# Fitting a nanobody to a RelE/ParE family toxin

How can one binder satisfy a surface where oily side chains lie among both acids and bases? Covering the nonpolar groups risks leaving the charged ones short of water and partners. That is the problem posed by this helix-and-strand site on a bacterial RelE/ParE family toxin from a type II toxin-antitoxin system.

Target sequence: MTPRYRVEFTRSARKEFERLPAKFRSKVIEALTLLSVNPYSELLQIKKLRGEEHLFRVRLRDHRVVYEIRDKTLVVTVIKIGHRREVYRR

Starting nanobody: QVQLVESGGGLVQAGDSLRLSCAASGLTLSSYTVGWFRQAPGREREFVASIVRTVIITYGTDSVKGRFAISRDNAKNTMYLQMNSLKPEDTAVYYCAAQRDAGISGGYEYWGQGTQVTVSS

A model of the two together, with the target as the first chain:
């Protein structure tokens, strides 16, 4: 299948992506590749963020990827990549 | 043996356009993350643009994003950097690079020799 959407990173999301372990960066890219074909893909654990127009998240193991879909320009913008849990353990 | 060879640099005037090429041998660029870097005299090498795998395009700064375009021709195993509205501060040696990983500004394994771009005012 040919990509329909261009995938971009915000400056902050790029930094977050670069801090990920290498194996997990590959996992993120695989997910973003699916989003580039269909940003609403049922193959991914996607949830629309309540109260936020055009914002979605996909869950990848321990992490979440928050992204925006702009259907008029066919762009998916990755906004945040973070650990699914914030650990307060001592 | 892997080899990346840049070409297309030169002396141009401010406002001009220039297209850099990076021909690859010994690897298939479509399977790699590819990028452009630049280094001006006395400065650290600076990230310019990359294609992460086949789908994600990133740029180092907003100034570059508005003027430069990275692309790849898989049939020719060649990556390009189209540079428009060139400014004297774009003067640098431009390097292409490739990696198997999905890094953006770091983790590159293979580097070209560089091509000089000089923009006069």
């Amino acid at each position: 299948m040919t990509p329909r959407y261009r995938v971009e990173f915000t400056r902050s999301a790029r930094k977050e992506f670069e801090r990920l372990p290498a194996k997990f960066r590959s996992k993120v890219i695989e997910a973003l590749t699916l989003l580039s074909v269909n940003p609403y893909s049922e193959l991914l654990q996607i949830k629309k963020l309540r109260g936020e127009e055009h914002l979605f998240r996909v869950r990848l193991r321990d992490h979440r990827v928050v992204y925006e879909i702009r259907d008029k320009t066919l762009v998916v913008t990755v906004i945040k990549i973070g650990h699914r849990r914030e650990v307060y353990r001592r | 043996q892997v080899q990346l060879v840049e070409s297309g640099g030169g002396l141009v005037q401010a406002g001009d356009s220039l297209r850099l090429s990076c021909a690859a041998s010994g690897l298939t660029l479509s399977s790699y993350t590819v990028g452009w870097f630049r280094q001006a005299p006395g400065r650290e090498r600076e990230f310019v643009a990359s294609i992460v795998r086949t789908v994600i395009i990133t740029y180092g700064t907003d100034s570059v994003k508005g003027r430069f375009a990275i692309s790849r021709d898989n049939a020719k195993n060649t990556m390009y950097l189209q540079m428009n509205s060139l400014k004297p501060e774009d003067t640098a040696v431009y390097y292409c690079a490739a990696q198997r990983d999905a890094g953006i500004s770091g983790g590159y394994e293979y580097w070209g020799q560089g091509t000089q771009v000089t923009v006069s005012s």

Numbering runs sequentially along each chain, without an antibody scheme. All structures and binding effects here are computed rather than measured.

Initially, the binder's CDR2 loop covers target V7, F9, I29, L32 and T33, while CDR3 meets target R14, F17, E18 and R25. Every swap is made in the binder and compared with the working design, the best so far.

## The CDR2 and CDR3 loops

If V55I+S105R goes into the binder, is the complex more or less stable?

Prediction: Less stable. Binder V55 rests against target T33, and binder S105 hydrogen-bonds to target E18 through side chain and backbone. With both enlarged, the binder cannot be placed reliably, and neither swap can be singled out.

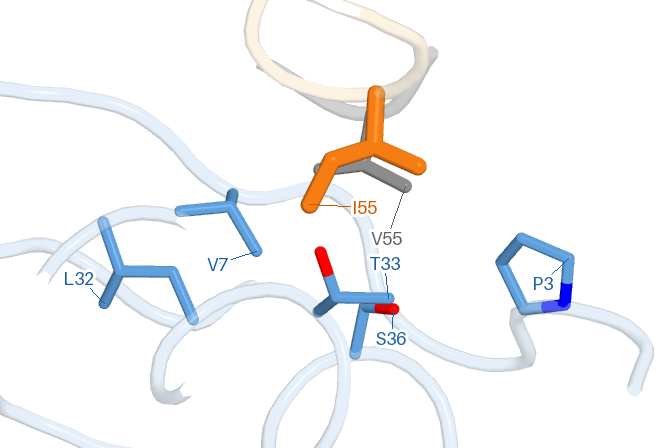
V55I near target V7, L32 and T33, with the old side chain gray, the new one orange and target residues blue. Dashes in these pictures mark polar contacts in a single prediction; a bond that most other predictions lack is treated as absent in the text.

Does the T58K variant lose grip on the target?

Prediction: Yes, its grip loosens. Binder T58, in CDR2, only grazes target F9, and the lysine variant has no dependable pose. A long, positive side chain may suit this aromatic neighbourhood poorly.

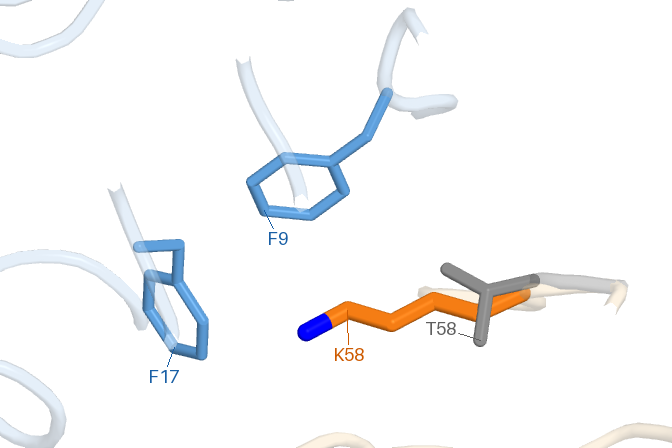
T58K laid onto the earlier design's pose, with target F9 and F17.

Is D101E a gain, a loss or a wash?

Prediction: A wash. Binder D101, in CDR3, forms a salt bridge with target R25, whereas the longer glutamate merely brushes target A22. The bridge apparently contributes little here.

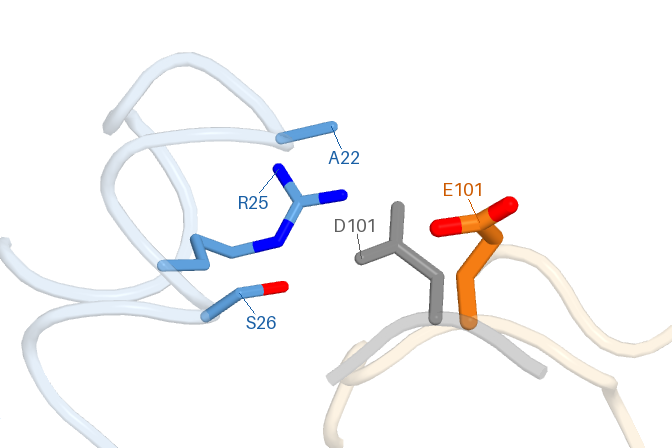
D101E with target A22, R25 and S26.

How would you characterise the effect of I56R on binding?

Prediction: Neutral, with binding about unaltered. Binder I56 nestles among target V7, F9, I29 and L32. Arginine trades that for a backbone hydrogen bond with target V7, and binder I104 loses touch with target E18. Binder V55 and I57 take over much of the nonpolar patch, which may compensate.

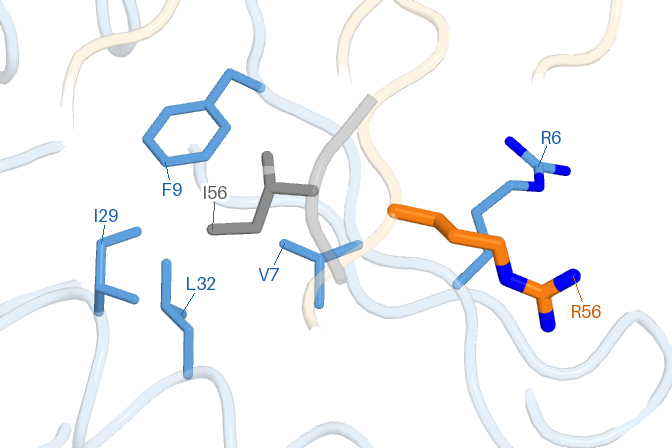
I56R with target V7, F9, I29 and L32.

## Around target E18 and R25

True or false: G106S strengthens binding?

Prediction: False; binding is essentially unchanged. Glycine and serine at this CDR3 position both just skim target E18, so the added hydroxyl finds no evident use.

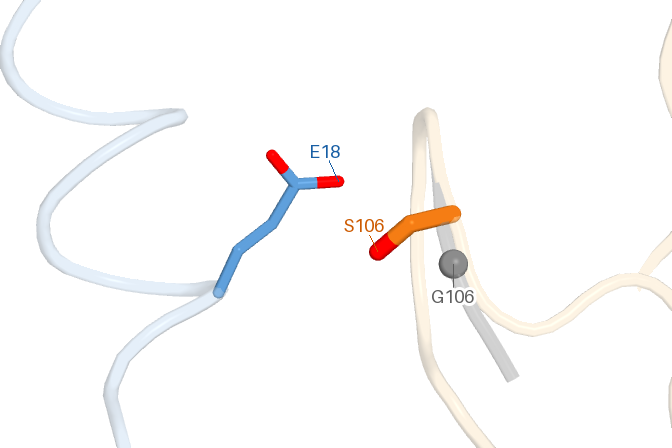
G106S beside target E18.

Does I57T+S105N make the complex more or less stable?

Prediction: Less stable. Binder I57 lightly touches target V7 and E8, while binder S105 holds target E18 by hydrogen bonds. The variant yields no trustworthy pose, and either swap could be responsible.

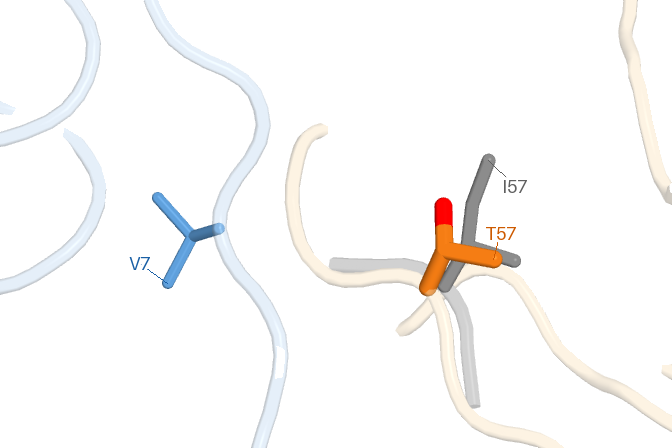
I57T beside target V7.

Would D101N loosen the binder's grip?

Prediction: No, its grip stays about the same. The neutral amide gives up the salt bridge to target R25 and makes no lasting contact. As with glutamate, the bridge looks dispensable. The starting nanobody remains the working design.

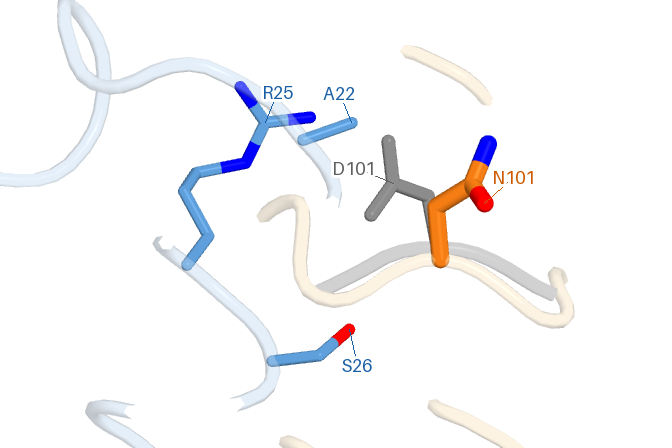
D101N with target A22, R25 and S26.

A quick check on G103N: gain, loss or wash?

Prediction: A gain. Glycine and asparagine at this CDR3 position both have only marginal contact with target R25, so local contacts do not explain it. The pose shifts, perhaps because replacing glycine restricts the loop. G103N enters the working design.

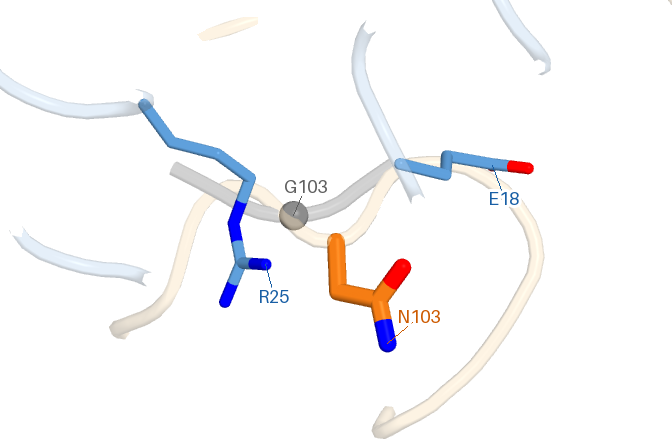
G103N with target E18 and R25.

What effect does S105V have on binding?

Prediction: An unfavourable one. Valine lacks the hydroxyl with which binder S105 engages target E18, and the variant settles into no reliable pose. At this stage, that hydrogen bond may help hold CDR3 in place.

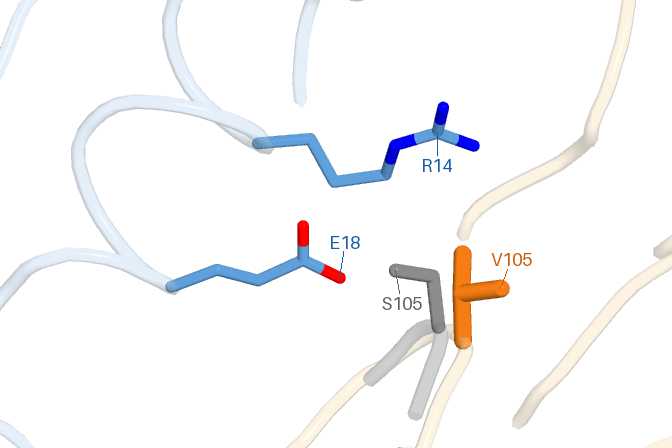
S105V with target R14 and E18.

## The target's strand and neighbouring helices

True or false: Y59L+G106D strengthens binding?

Prediction: True, binding improves. Binder Y59 only grazes target R11 and R14, whereas leucine settles against target F9 and R14. Binder G106 has no lasting contact, but aspartate makes a backbone hydrogen bond to target E18, despite bringing like charges together.

The pose shifts: binder I56 and T58 form backbone hydrogen bonds with target V7, as neighbouring strands do, and binder I57 meets target F9. The credit cannot be divided, and both swaps join the working design.

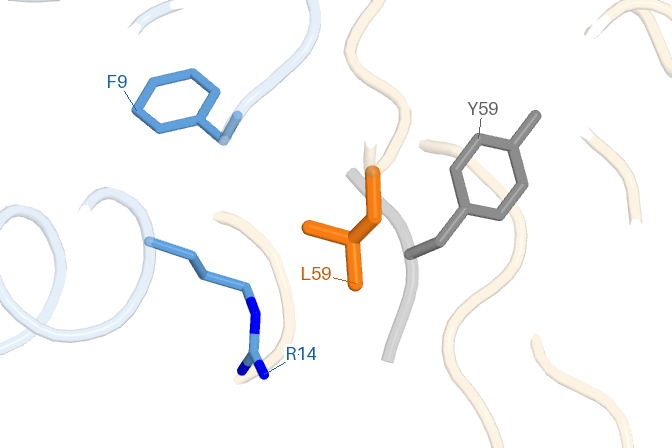
Y59L with target F9 and R14.

With R53L, is the complex more or less stable?

Prediction: Less stable. Binder R53 lies against target I29, but the shorter leucine keeps no steady contact. Binder V55 also leaves target L32, and binder I56 loses its backbone bond with target V7. Arginine's reach may help seat CDR2.

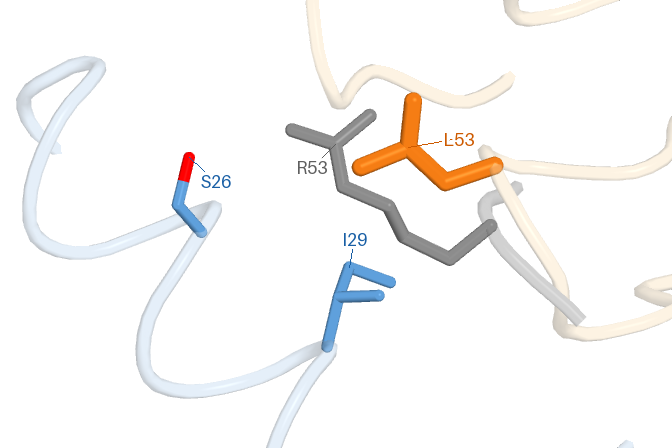
R53L with target S26 and I29.

If S105V is made in the current working design, does the binder lose grip?

Prediction: No, its grip tightens. Binder S105 now hydrogen-bonds to target R14 and E18. Valine keeps the backbone bond to E18 and leans against R14, while binder D106 gains packing with target E18.

The same swap was unfavourable before Y59L+G106D. The anchoring added since then plausibly makes the hydroxyl expendable, showing why a swap must be judged in context. S105V is carried forward.

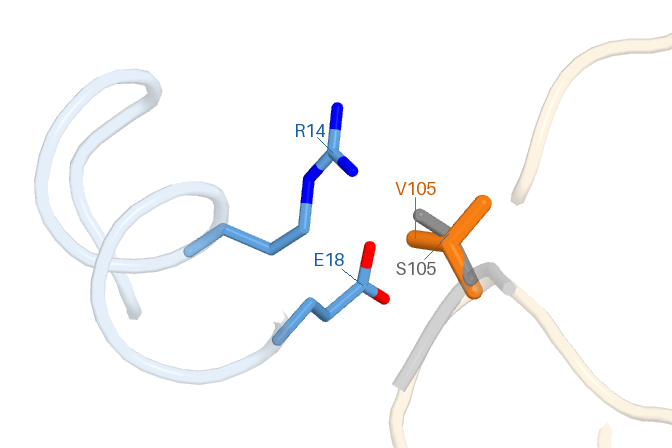
S105V with target R14 and E18.

Where does I56Y+D101S fall: gain, loss or wash?

Prediction: A large loss. Tyrosine keeps binder I56's contact with target R6 and backbone bond with target V7, and also reaches target P3. Serine drops binder D101's faint contact with target R25. Elsewhere, binder R53 leaves target I29, and binder T58 and A102 lose hydrogen bonds to target R6 and R25, respectively. Both loops are disturbed, and neither swap is isolated.

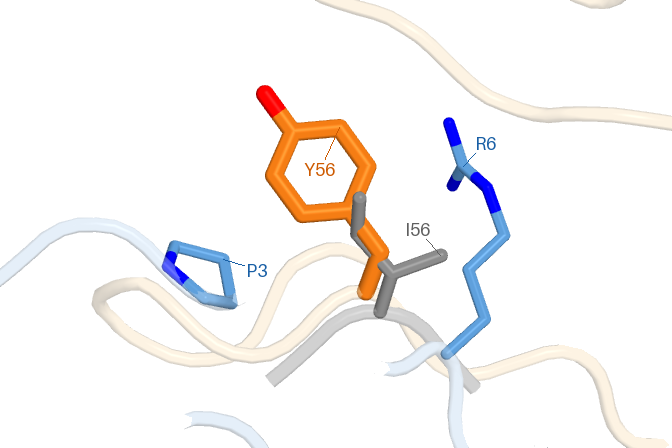
I56Y with target P3 and R6.

How does A102E affect binding?

Prediction: Favourably. Binder A102 makes a backbone hydrogen bond to target R25. Glutamate retains it and is long enough to lie against target S26 and hydrogen-bond to it. Binder R53 also gains a salt bridge with target E30. These additions probably account for the improvement, and A102E joins the working design.

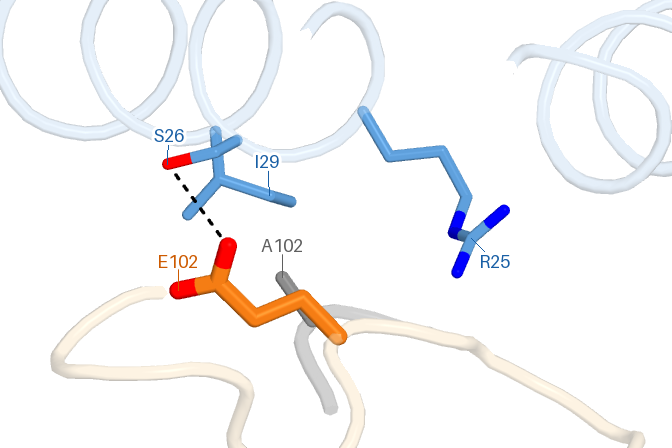
A102E with target R25, S26 and I29.

## Around target R14 and E18

True or false: D106Y strengthens binding?

Prediction: False; binding gets much weaker. Binder D106 now forms a salt bridge with target R14, besides its packing and backbone bond with target E18. The tyrosine variant cannot be positioned with confidence. The lost charge pair probably outweighs any relief from separating two acids, and the ring's bulk may hurt too.

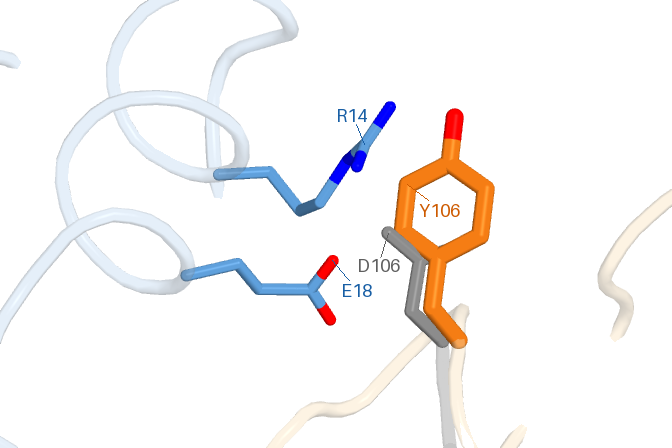
D106Y laid onto the earlier design's pose, with target R14 and E18.

Would L59Q leave the complex more or less stable?

Prediction: Much less stable. Glutamine replaces leucine's packing against target R14 with a hydrogen bond. Binder T58 and G60 lose their backbone bonds with target F9, and binder I56 leaves target R6. Although binder I57 gains contact with target V7, binder K65 approaches the like-charged target R70. Leucine's nonpolar fit seems to support the strand pairing.

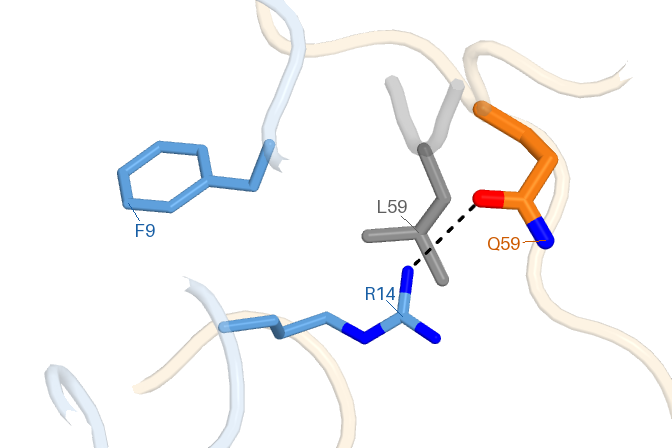
L59Q with target F9 and R14.

Does D106P cost the binder its grip?

Prediction: Yes, its grip loosens greatly. Proline has neither a charge for target R14 nor a backbone NH to donate, and it hardly meets target E18. Binder N103 and I104 lose hydrogen bonds to target R25 and E18, respectively, and binder E102 loses packing with target S26. New contacts from binder F47 and L59 to target R14 and R11 apparently cannot compensate.

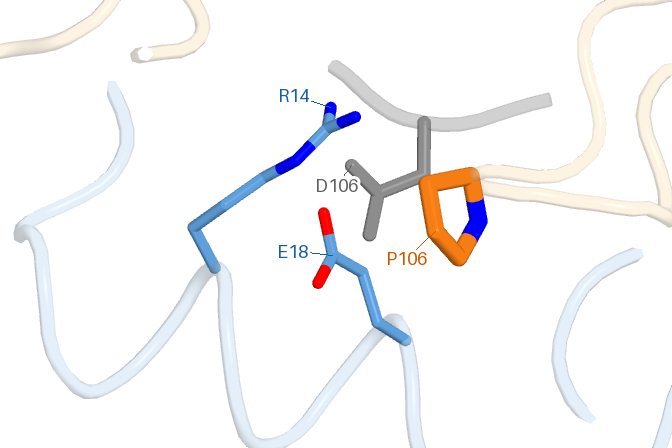
D106P with target R14 and E18.

And N103Q: gain, loss or wash?

Prediction: A wash. Binder N103 now rests against target E18 and hydrogen-bonds to target R25. The longer glutamine keeps only the packing, suggesting that this hydrogen bond adds little.

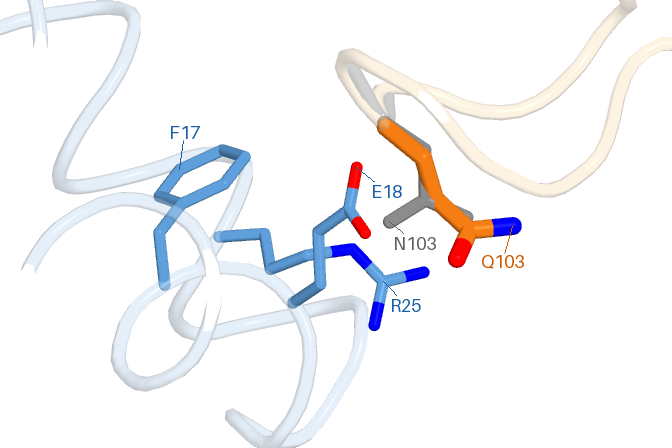
N103Q with target F17, E18 and R25.

What does V105T do to binding?

Prediction: It leaves binding about unaltered. Threonine, shaped like valine, keeps the packing against target R14 and the backbone bond to target E18. It adds a side-chain hydrogen bond to E18, while binder R53 loses its salt bridge with target E30, and these may offset each other. Valine stays.

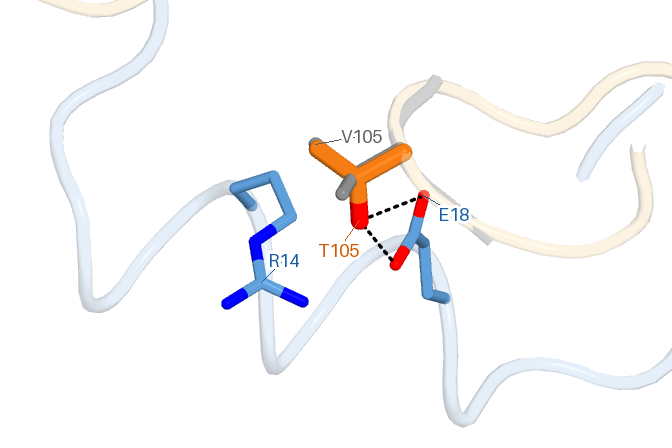
V105T with target R14 and E18.

## The whole interface

The best design overall carries Y59L+A102E+G103N+S105V+G106D. It is predicted to bind far better than the starting nanobody, with a confidently modelled interface.

Final nanobody: QVQLVESGGGLVQAGDSLRLSCAASGLTLSSYTVGWFRQAPGREREFVASIVRTVIITLGTDSVKGRFAISRDNAKNTMYLQMNSLKPEDTAVYYCAAQRDENIVDGYEYWGQGTQVTVSS

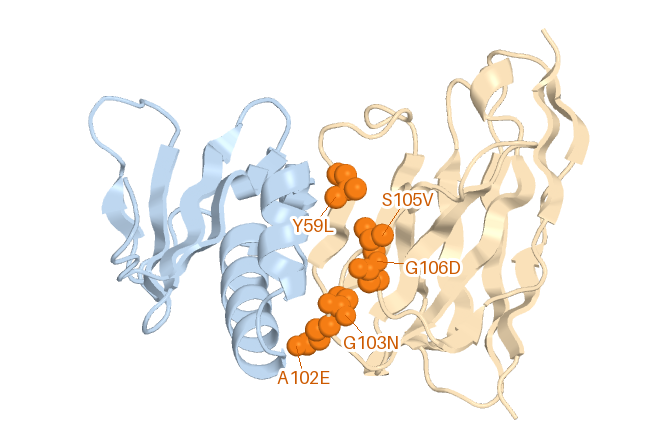
The final complex, with the target pale blue, the binder pale orange and side chains that differ from the start as orange spheres.

## What this target wants from a binder

The predictions favour backbone pairing supported by nonpolar side chains. Binder I56, T58 and G60 hydrogen-bond along target V7 and F9, while binder V52, V55, I57 and I104 cover the oily surface around target V7, F9, F17, I29 and L32. Binder position 59 prefers leucine to glutamine against target R14, and position 53 prefers a long arginine, which spans target S26, I29 and E30, to leucine.

In CDR3, the predictions favour glutamate at 102 for target S26, an amide at 103, and aspartate at 106 for target R14. The backbone of binder residues 104 to 106 holds target E18. With that anchoring in place, position 105 suits a small branched side chain, valine or threonine. The salt bridge from binder D101 appeared optional when tested alone in the starting design.

The models argue against lysine at binder position 58, tyrosine or proline at 106, and removing the hydroxyl at 105 before the surrounding contacts are established. They also caution against accepting a new side-chain hydrogen bond at the expense of the backbone pairing.